The target is a bacterial UPF0175 family protein, possibly just one domain of it.

Target sequence: MPLKKIELSFPSEVLEMLATTYQDNADVIKEAAVLELYREGKISSGKAAEMLGMDRFEFIKYAGKKGIPFIRITPEELEEEVRLLEKI

Starting antibody Fv, numbered sequentially along each chain: VH: QVQLVQSGAEVKKPGASVKLSCKASGFNISKNYISWVRQAPGQGLEWMGEILPHFDLDNYAQKFQGRVTITADTSTSTAYMELSSLRSEDTAVYYCARRQLREGFRPPDELDKNRFSWGQGTLVTVSS VL: DIQMTQSPSSLSASVGDKVTITCHASQGISNELAWYQQKPGKAPKPLIYAASNLESGVPSRFSGGGSGADYTLTISSLQPEDFATYYCQQYYISPRTFGQGTKVEIK

The predicted pose of the binder on its target:
């Protein structure tokens, strides 16, 4: 998938709150975008993990800590999500 | 150049705790899995646990749950492993190891040439 | 937990031989498989990641293969410095378990 660049401007105070380095700021912004796509149901947990370079189970755990439940929640899917989280 | 340098050998009595350090250079420890693996004399490798500091994630092998704590101080580029309630069977060489995250949507030329890197190991001897 | 079983546990070979070591996972691990070489008194040396990718600086006589639950490490022409113990590790799911090791000895 080809990468495309955009330029963004932020107040210096906002960048300082995001991360300690310029490269870390960019990574935090990218991560927030992936989390929001996942929250909105536009991408699966597997796709989100791939985009961040994370293991899928680690991404599910991370997203859960951010208040984003595993998508497509039925009673069966909820039990599966709990089982995955306990395994993590 | 990626390097992991571990603290020196320890001699402990049963029931004590040990805290080992792993100083990283040449990479950002916050966005790498930092794991601890041990090897008892004449035995194979045993995975103990890991931390992924940036995402505030950790995992432990069930055998060590409740006895091991893995932490990282990103400001000093150092990971730690503390093992409590030591027994004679905890005598082993303890390694820290790094696993680089997959590329995701990062350009390939931003990735380290090596996916895995290991420290030199720290001998912990538990004897009465 | 995913159990990793290596075969053989040990083998004897001569310089120049082709050596194949297998690693069986108790379930599929989607190529999240590493190989390590370890000599006595030394830390494990990474050889292969993602089942088939050579780590930087590893000689091309080493190759990895397999998929699903079954993986191989091949040394195409064994050299004197290759006598060591070899371990596989799955890193698909925590805990990131190792095989029991395969000792490669001089015949």

All structures here are models, and every effect on binding is an estimate that no experiment has tested.

What do heavy-chain Leu57→Asp + Phe105→Glu + light-chain Tyr91→Phe do to the starting design? Leu57, in CDR-H2, packs against target Glu58, Lys61 and Tyr62. Phe105, in CDR-H3, lies against target Lys30, Val34 and Met51, while Tyr91 only grazes target Asp55.

Prediction: The variant is far inferior by the score and has no reliable pose. Putting charges in place of two hydrophobic contacts is a plausible cause, though the mutations are not tested separately.

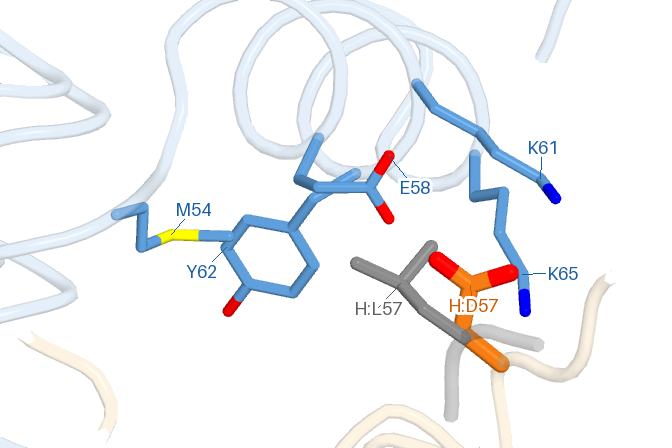
Heavy-chain Leu57→Asp overlaid on the earlier pose near target Glu58, Lys61 and Tyr62, with the old side chain gray, the new one orange and the target's residues blue. The close-ups each come from a single predicted structure, whose polar contacts are dashed; only those that persist from model to model count as bonds in the text.

How does light-chain Ile93→Tyr fare? This CDR-L3 isoleucine touches target Phe57 and Lys87.

Prediction: The two designs are about level. Tyrosine keeps only the Phe57 contact, and its ring seems to offer no advantage.

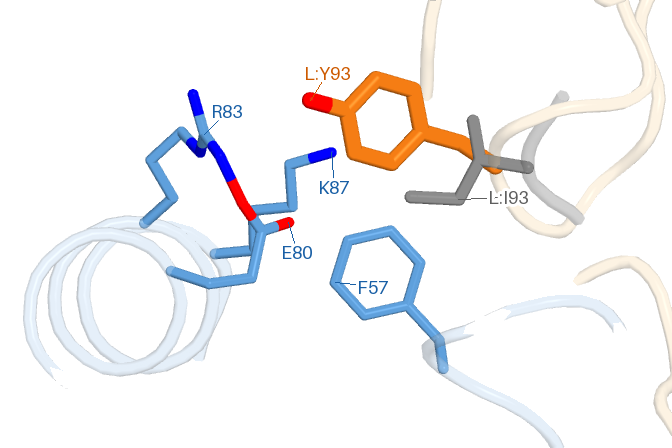
Light-chain Ile93→Tyr near target Phe57 and Lys87.

What about heavy-chain Lys31→Asn + Phe55→Val + light-chain Ile93→Leu? Lys31, in CDR-H1, forms a salt bridge with target Asp27. Phe55, in CDR-H2, rests on target Glu31, Met54 and Tyr62, and Ile93 on target Phe57 and Lys87.

Prediction: This combination is far inferior, and its placement is uncertain. Asparagine cannot supply the positive charge and valine covers less surface than a ring, so either could contribute.

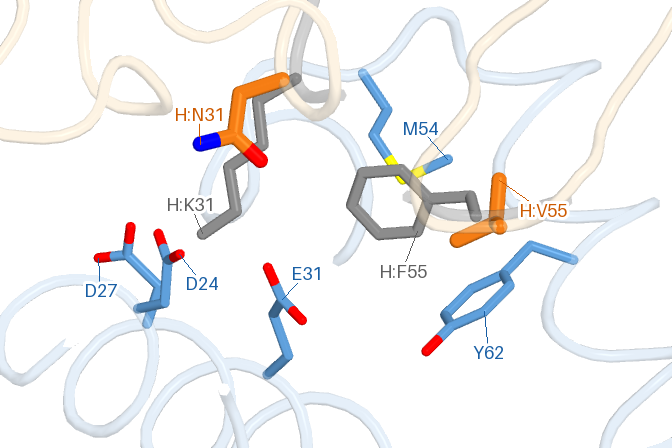
Heavy-chain Lys31→Asn + Phe55→Val overlaid on the earlier pose near target Asp27, Glu31, Met54 and Tyr62.

What happens with heavy-chain Leu57→Val? The leucine sits against target Glu58, Lys61 and Tyr62.

Prediction: Little changes by the score, so the starting design remains the incumbent. Valine reaches the same residues, although light-chain Tyr92 loses touch with target Phe57. A smaller hydrophobic side chain appears sufficient here.

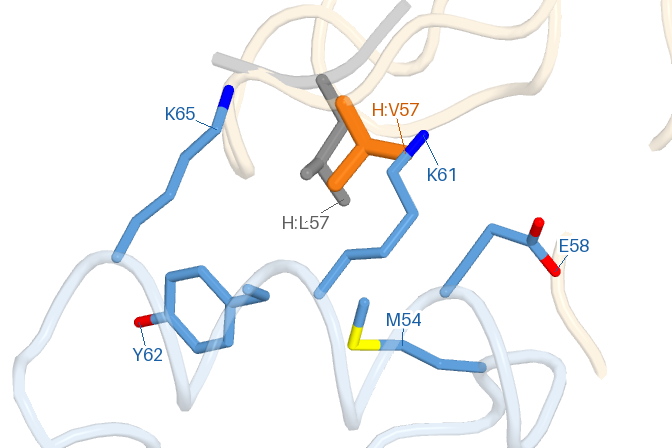
Heavy-chain Leu57→Val beside target Glu58, Lys61 and Tyr62.

How do heavy-chain Leu52→Tyr + Arg102→Gln + light-chain Ile93→Gln compare? The binder's Leu52 skims target Met54, and Ile93 meets target Phe57 and Lys87. Arg102, in CDR-H3, hydrogen-bonds to the backbone of target Gly53 and Met54 and pairs with target Asp55.

Prediction: The result is inferior to the incumbent. Tyr52 gains a hydrogen bond to target Gly53 and Gln93 still touches target Phe57, but Gln102 makes only glancing contact. Losing the arginine's network, along with several polar contacts elsewhere, may outweigh the gain.

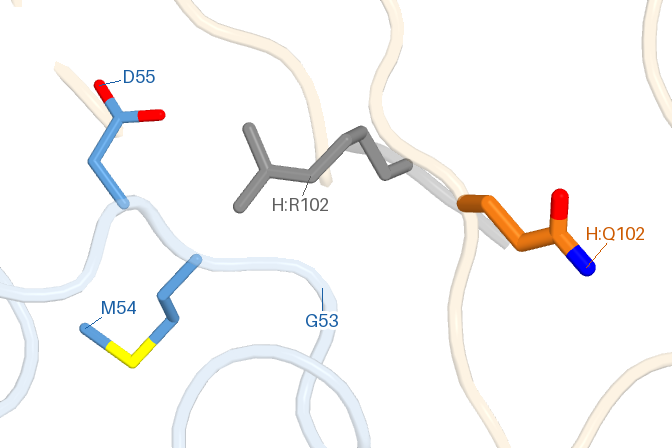
Heavy-chain Arg102→Gln by target Gly53, Met54 and Asp55.

What does heavy-chain Gly104→Leu do? This CDR-H3 glycine barely reaches the target stretch from Glu50 to Gly53.

Prediction: Leucine is superior by the score, and the variant becomes the incumbent. It packs against target Met1, Glu50 and Met51 and forms a backbone hydrogen bond with Met51, probably filling space that glycine leaves empty. The pose also shifts, with heavy-chain Tyr33 switching its hydrogen bond from target Asp55 to Glu58, so the benefit may not be purely local.

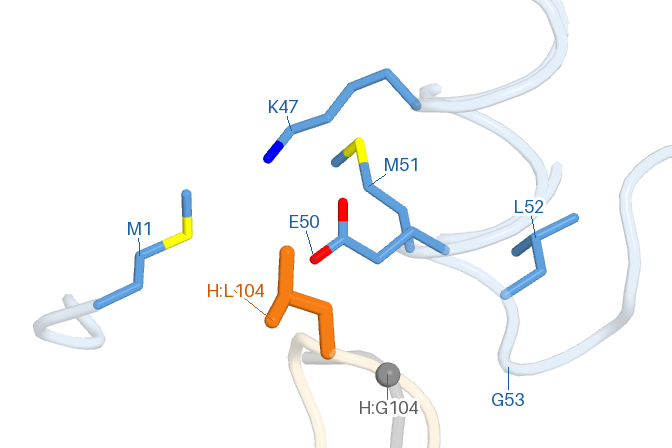
Heavy-chain Gly104→Leu near target Met1, Glu50 and Met51.

Where do heavy-chain Phe55→Leu + Leu104→Gly + Pro107→Glu lead? Phe55 covers target Glu31, Met54 and Tyr62, Leu104 meets target Met1, Glu50 and Met51, and Pro107 rests on target Leu3.

Prediction: This design is far inferior, with no dependable pose. Undoing the previous gain probably hurts, and the other mutations may add to the cost by removing a ring and putting a charge beside a leucine.

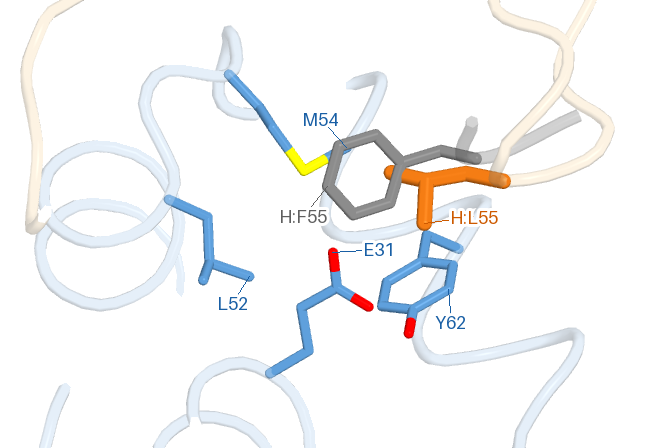
Heavy-chain Phe55→Leu near target Glu31, Met54 and Tyr62.

What is the effect of heavy-chain Glu103→Asp? The glutamate, in CDR-H3, leans on target Leu52.

Prediction: By the score, aspartate is superior, and it is carried forward. It keeps the Leu52 contact, while heavy-chain Phe105 moves from target Leu52 to Val34 and light-chain Ile93 regains target Phe57. Since the charge is unchanged, the shorter side chain may simply let the loop settle better.

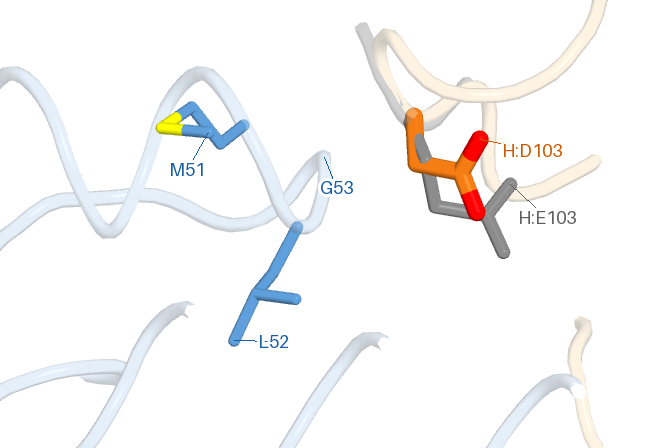
Heavy-chain Glu103→Asp beside target Met51, Leu52 and Gly53.

How about heavy-chain Pro107→Leu? This CDR-H3 proline packs against target Leu3.

Prediction: It is roughly a tie, and proline stays. Leucine only brushes target Leu3 and Lys5, which suggests that snug packing here is not essential.

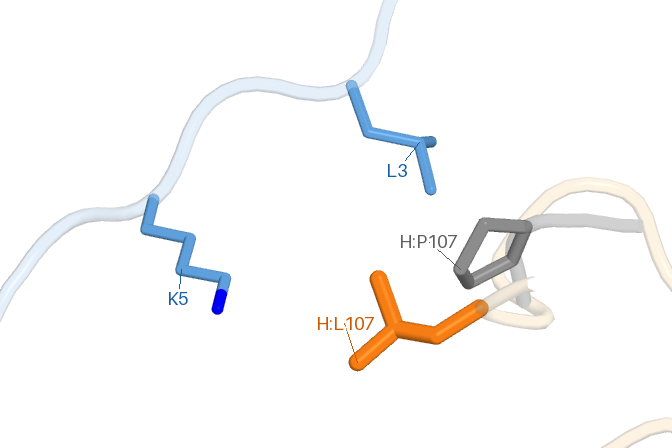
Heavy-chain Pro107→Leu near target Leu3 and Lys5.

What comes of heavy-chain Leu101→Arg + Leu111→Tyr + light-chain Ile93→Thr? In CDR-H3, Leu101 touches target Gly53 and Leu111 has no lasting target contact. Ile93 lies against target Phe57.

Prediction: The trio is superior and takes over as the incumbent. Arg101 keeps the Gly53 contact and adds a hydrogen bond to the backbone of target Leu52. Tyr111 stays off the interface, Thr93 just grazes target Asp55, and heavy-chain Lys31 trades a salt bridge with target Glu31 for one with Asp24. Arginine suits an exposed backbone carbonyl, but its share of the gain is not isolated.

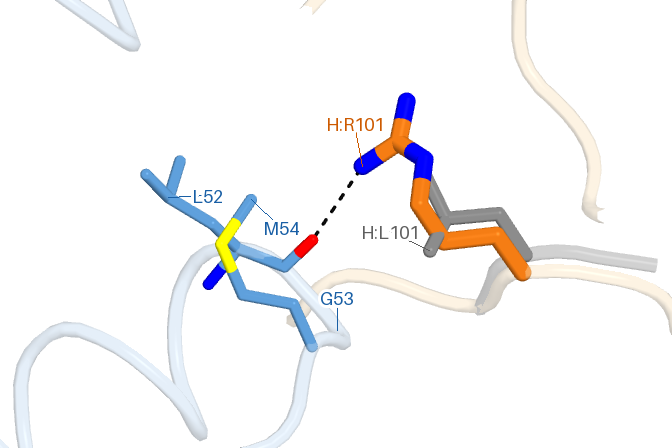
Heavy-chain Leu101→Arg by target Leu52, Gly53 and Met54.

How do heavy-chain Phe55→Pro + Leu104→Pro + light-chain Ser94→Ala perform? Phe55 contacts target Glu31, Met54 and Tyr62. Leu104 packs on target Glu50 and Met51, bonding to the latter's backbone, and Ser94 hardly touches target Asp55.

Prediction: They are far inferior by the score. Pro55 loses target Glu31, and Pro104 loses target Glu50 and the backbone bond, while Ala94 remains peripheral. Proline has no amide hydrogen to donate and restricts the backbone, so it may distort both loops.

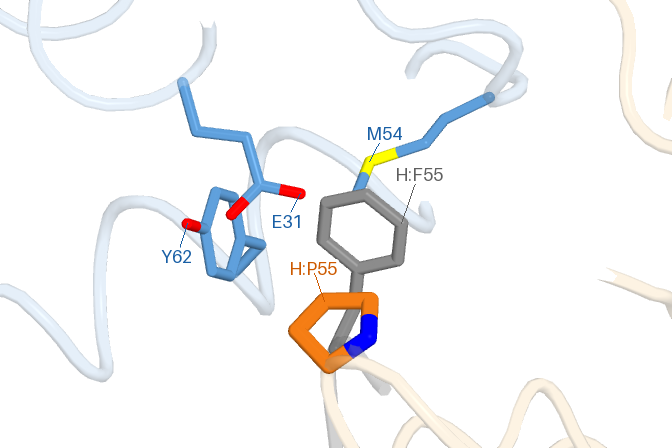
Heavy-chain Phe55→Pro near target Glu31, Met54 and Tyr62.

What about heavy-chain Asp103→Leu + light-chain Thr93→Ile + Ser94→Ala? Asp103 rests on target Leu52, and both light-chain residues skim target Asp55.

Prediction: Against the incumbent, this set is far inferior. Yet Leu103 touches target Asp27 as well as Leu52, Ile93 reaches target Phe57, and heavy-chain Arg101 gains a salt bridge with target Glu31. The contacts do not explain the drop.

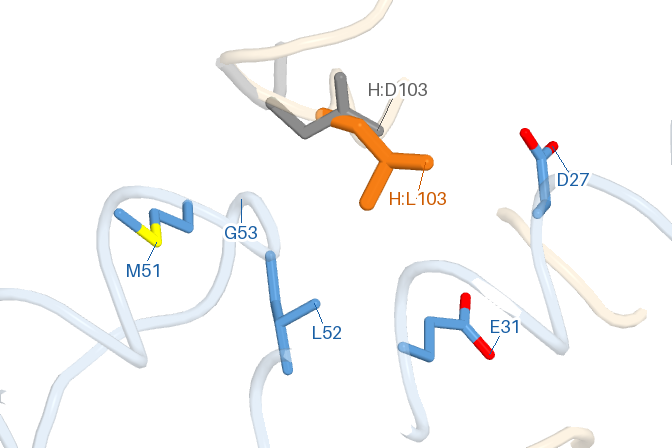
Heavy-chain Asp103→Leu near target Asp27 and Leu52.

What does heavy-chain Tyr33→Thr change? This CDR-H1 tyrosine hydrogen-bonds to target Glu58 and the backbone of target Gly53.

Prediction: The designs are about even, and tyrosine is retained. Threonine scarcely reaches Glu58, but new salt bridges from heavy-chain Arg99 to target Glu58 and from heavy-chain Arg106 to target Asp27 may compensate.

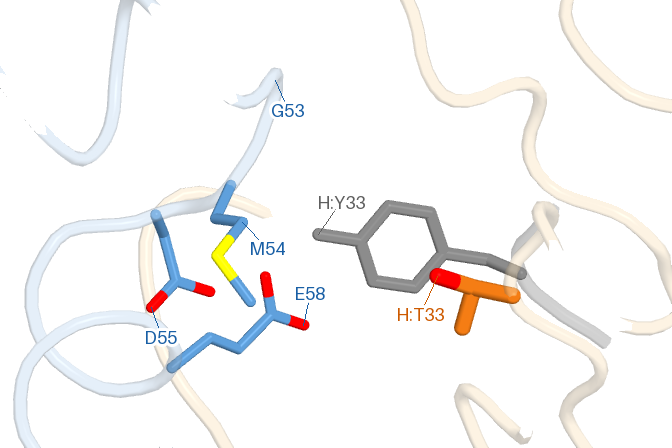
Heavy-chain Tyr33→Thr by target Gly53, Asp55 and Glu58.

How do heavy-chain Phe55→Tyr + Leu104→Tyr + light-chain Tyr92→Gly turn out? Phe55 sits on target Glu31, Met54 and Tyr62, Leu104 on target Glu50 and Met51, and Tyr92 barely meets target Asp55.

Prediction: The variant is far inferior, even though Tyr55 hydrogen-bonds to target Glu31 and Tyr104 to target Lys47. The backbone bond to target Met51 disappears, and heavy-chain Arg101 and Asp103 lose packing. The bulky ring may displace CDR-H3, or glycine may loosen CDR-L3.

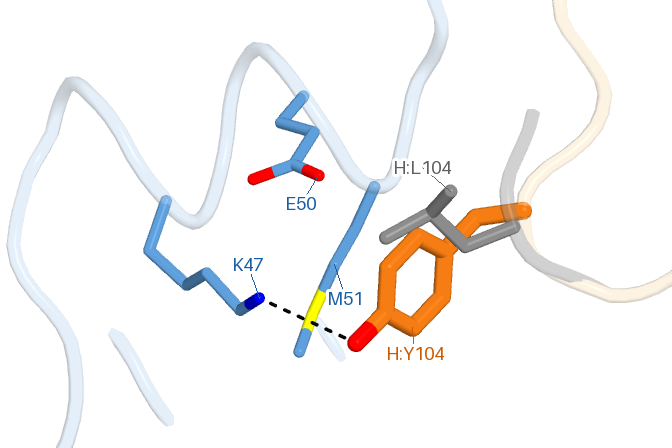
Heavy-chain Leu104→Tyr near target Lys47, Glu50 and Met51.

What follows from heavy-chain Arg101→Val + Phe105→Tyr + light-chain Arg96→His? Arg101 bonds to the backbone of target Leu52, and Phe105 packs against target Lys30, Val34 and Met51. Arg96, in CDR-L3, forms salt bridges with target Asp55 and Glu58.

Prediction: By the score, this is far inferior. Tyr105 keeps the ring's contacts, but Val101 loses the hydrogen bond and His96 loses both salt bridges. Short and mostly uncharged, histidine is probably a poor partner for this acidic patch, though the blame may be shared.

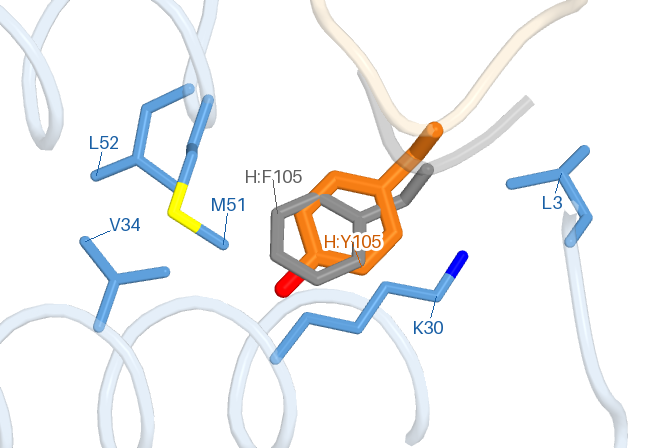
Heavy-chain Phe105→Tyr beside target Lys30, Val34 and Met51.

What happens with heavy-chain Leu104→Glu? Leucine packs against target Glu50 and Met51 and makes the backbone bond to Met51.

Prediction: Glutamate is on a par with leucine, which stays. It preserves both the packing and the bond. A new salt bridge with target Lys47 may be offset by repulsion from target Glu50.

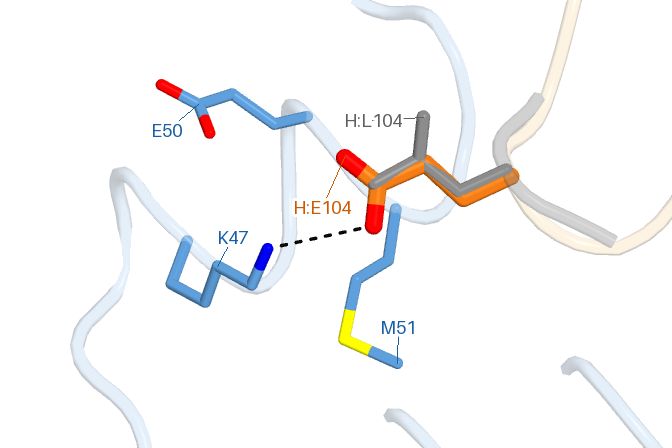
Heavy-chain Leu104→Glu near target Lys47, Glu50 and Met51.

How does light-chain Thr93→Ile fare alone? The threonine makes only light contact with target Asp55.

Prediction: The score is essentially unchanged, and threonine remains. Isoleucine likewise just grazes Asp55. This suggests that the earlier drop with Thr93→Ile owes more to its companions, heavy-chain Asp103→Leu and light-chain Ser94→Ala.

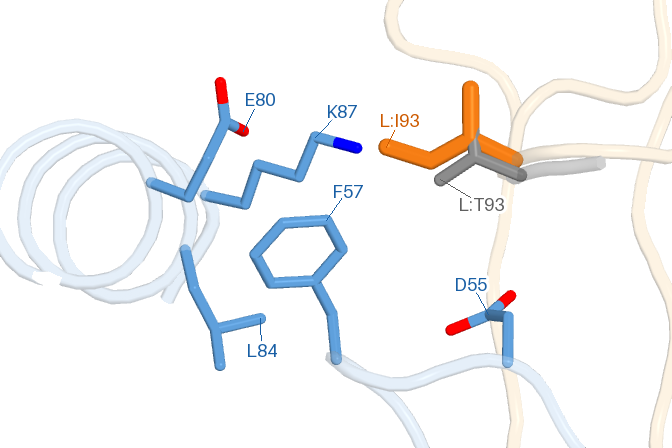
Light-chain Thr93→Ile near target Asp55 and Phe57.

The best design overall is the incumbent from round ten, which carries heavy-chain Leu101→Arg + Glu103→Asp + Gly104→Leu + Leu111→Tyr + light-chain Ile93→Thr. It is far superior to the start by the score, and its interface is modelled with confidence.

Final sequence: VH: QVQLVQSGAEVKKPGASVKLSCKASGFNISKNYISWVRQAPGQGLEWMGEILPHFDLDNYAQKFQGRVTITADTSTSTAYMELSSLRSEDTAVYYCARRQRRDLFRPPDEYDKNRFSWGQGTLVTVSS VL: DIQMTQSPSSLSASVGDKVTITCHASQGISNELAWYQQKPGKAPKPLIYAASNLESGVPSRFSGGGSGADYTLTISSLQPEDFATYYCQQYYTSPRTFGQGTKVEIK

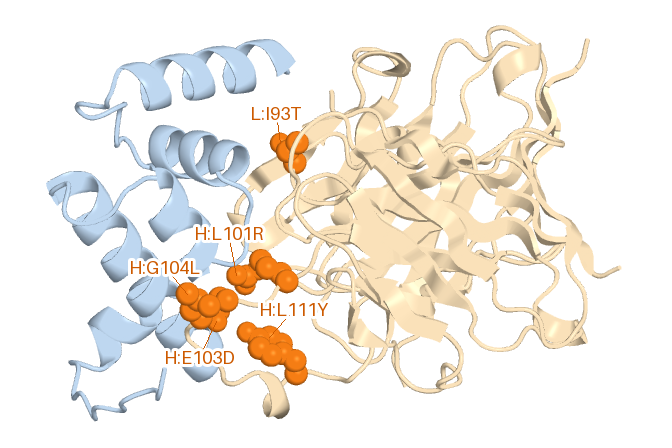
The final complex, with the target pale blue, the binder pale orange and the side chains that differ from the start as orange spheres.

For this target, the predictions favor a CDR-H3 fitted closely to target Glu50 through Gly53. On the heavy chain, that means arginine at 101 to reach the backbone, a short aspartate at 103, leucine or glutamate at 104 with its backbone bond to target Met51, and phenylalanine at 105 against target Val34 and Met51. CDR-H2 supplies more hydrophobic packing near target Met54 and Tyr62, through Phe55 and leucine or valine at 57.

Complementary charges surround these contacts. Heavy-chain Lys31 faces target Asp24 and Asp27, light-chain Arg96 faces target Asp55 and Glu58, and heavy-chain Asp56 and Asp58 face target Lys65 and Lys61. Heavy-chain 33 and 107 and light-chain 93 appear more forgiving.

The predictions argue against glycine, proline or tyrosine at heavy-chain 104, replacing heavy-chain Phe55, putting acids at heavy-chain 57 and 105, and removing the interface arginines. Apart from the glycine comparison, those warnings rest on combined mutations, so each individual cost remains uncertain.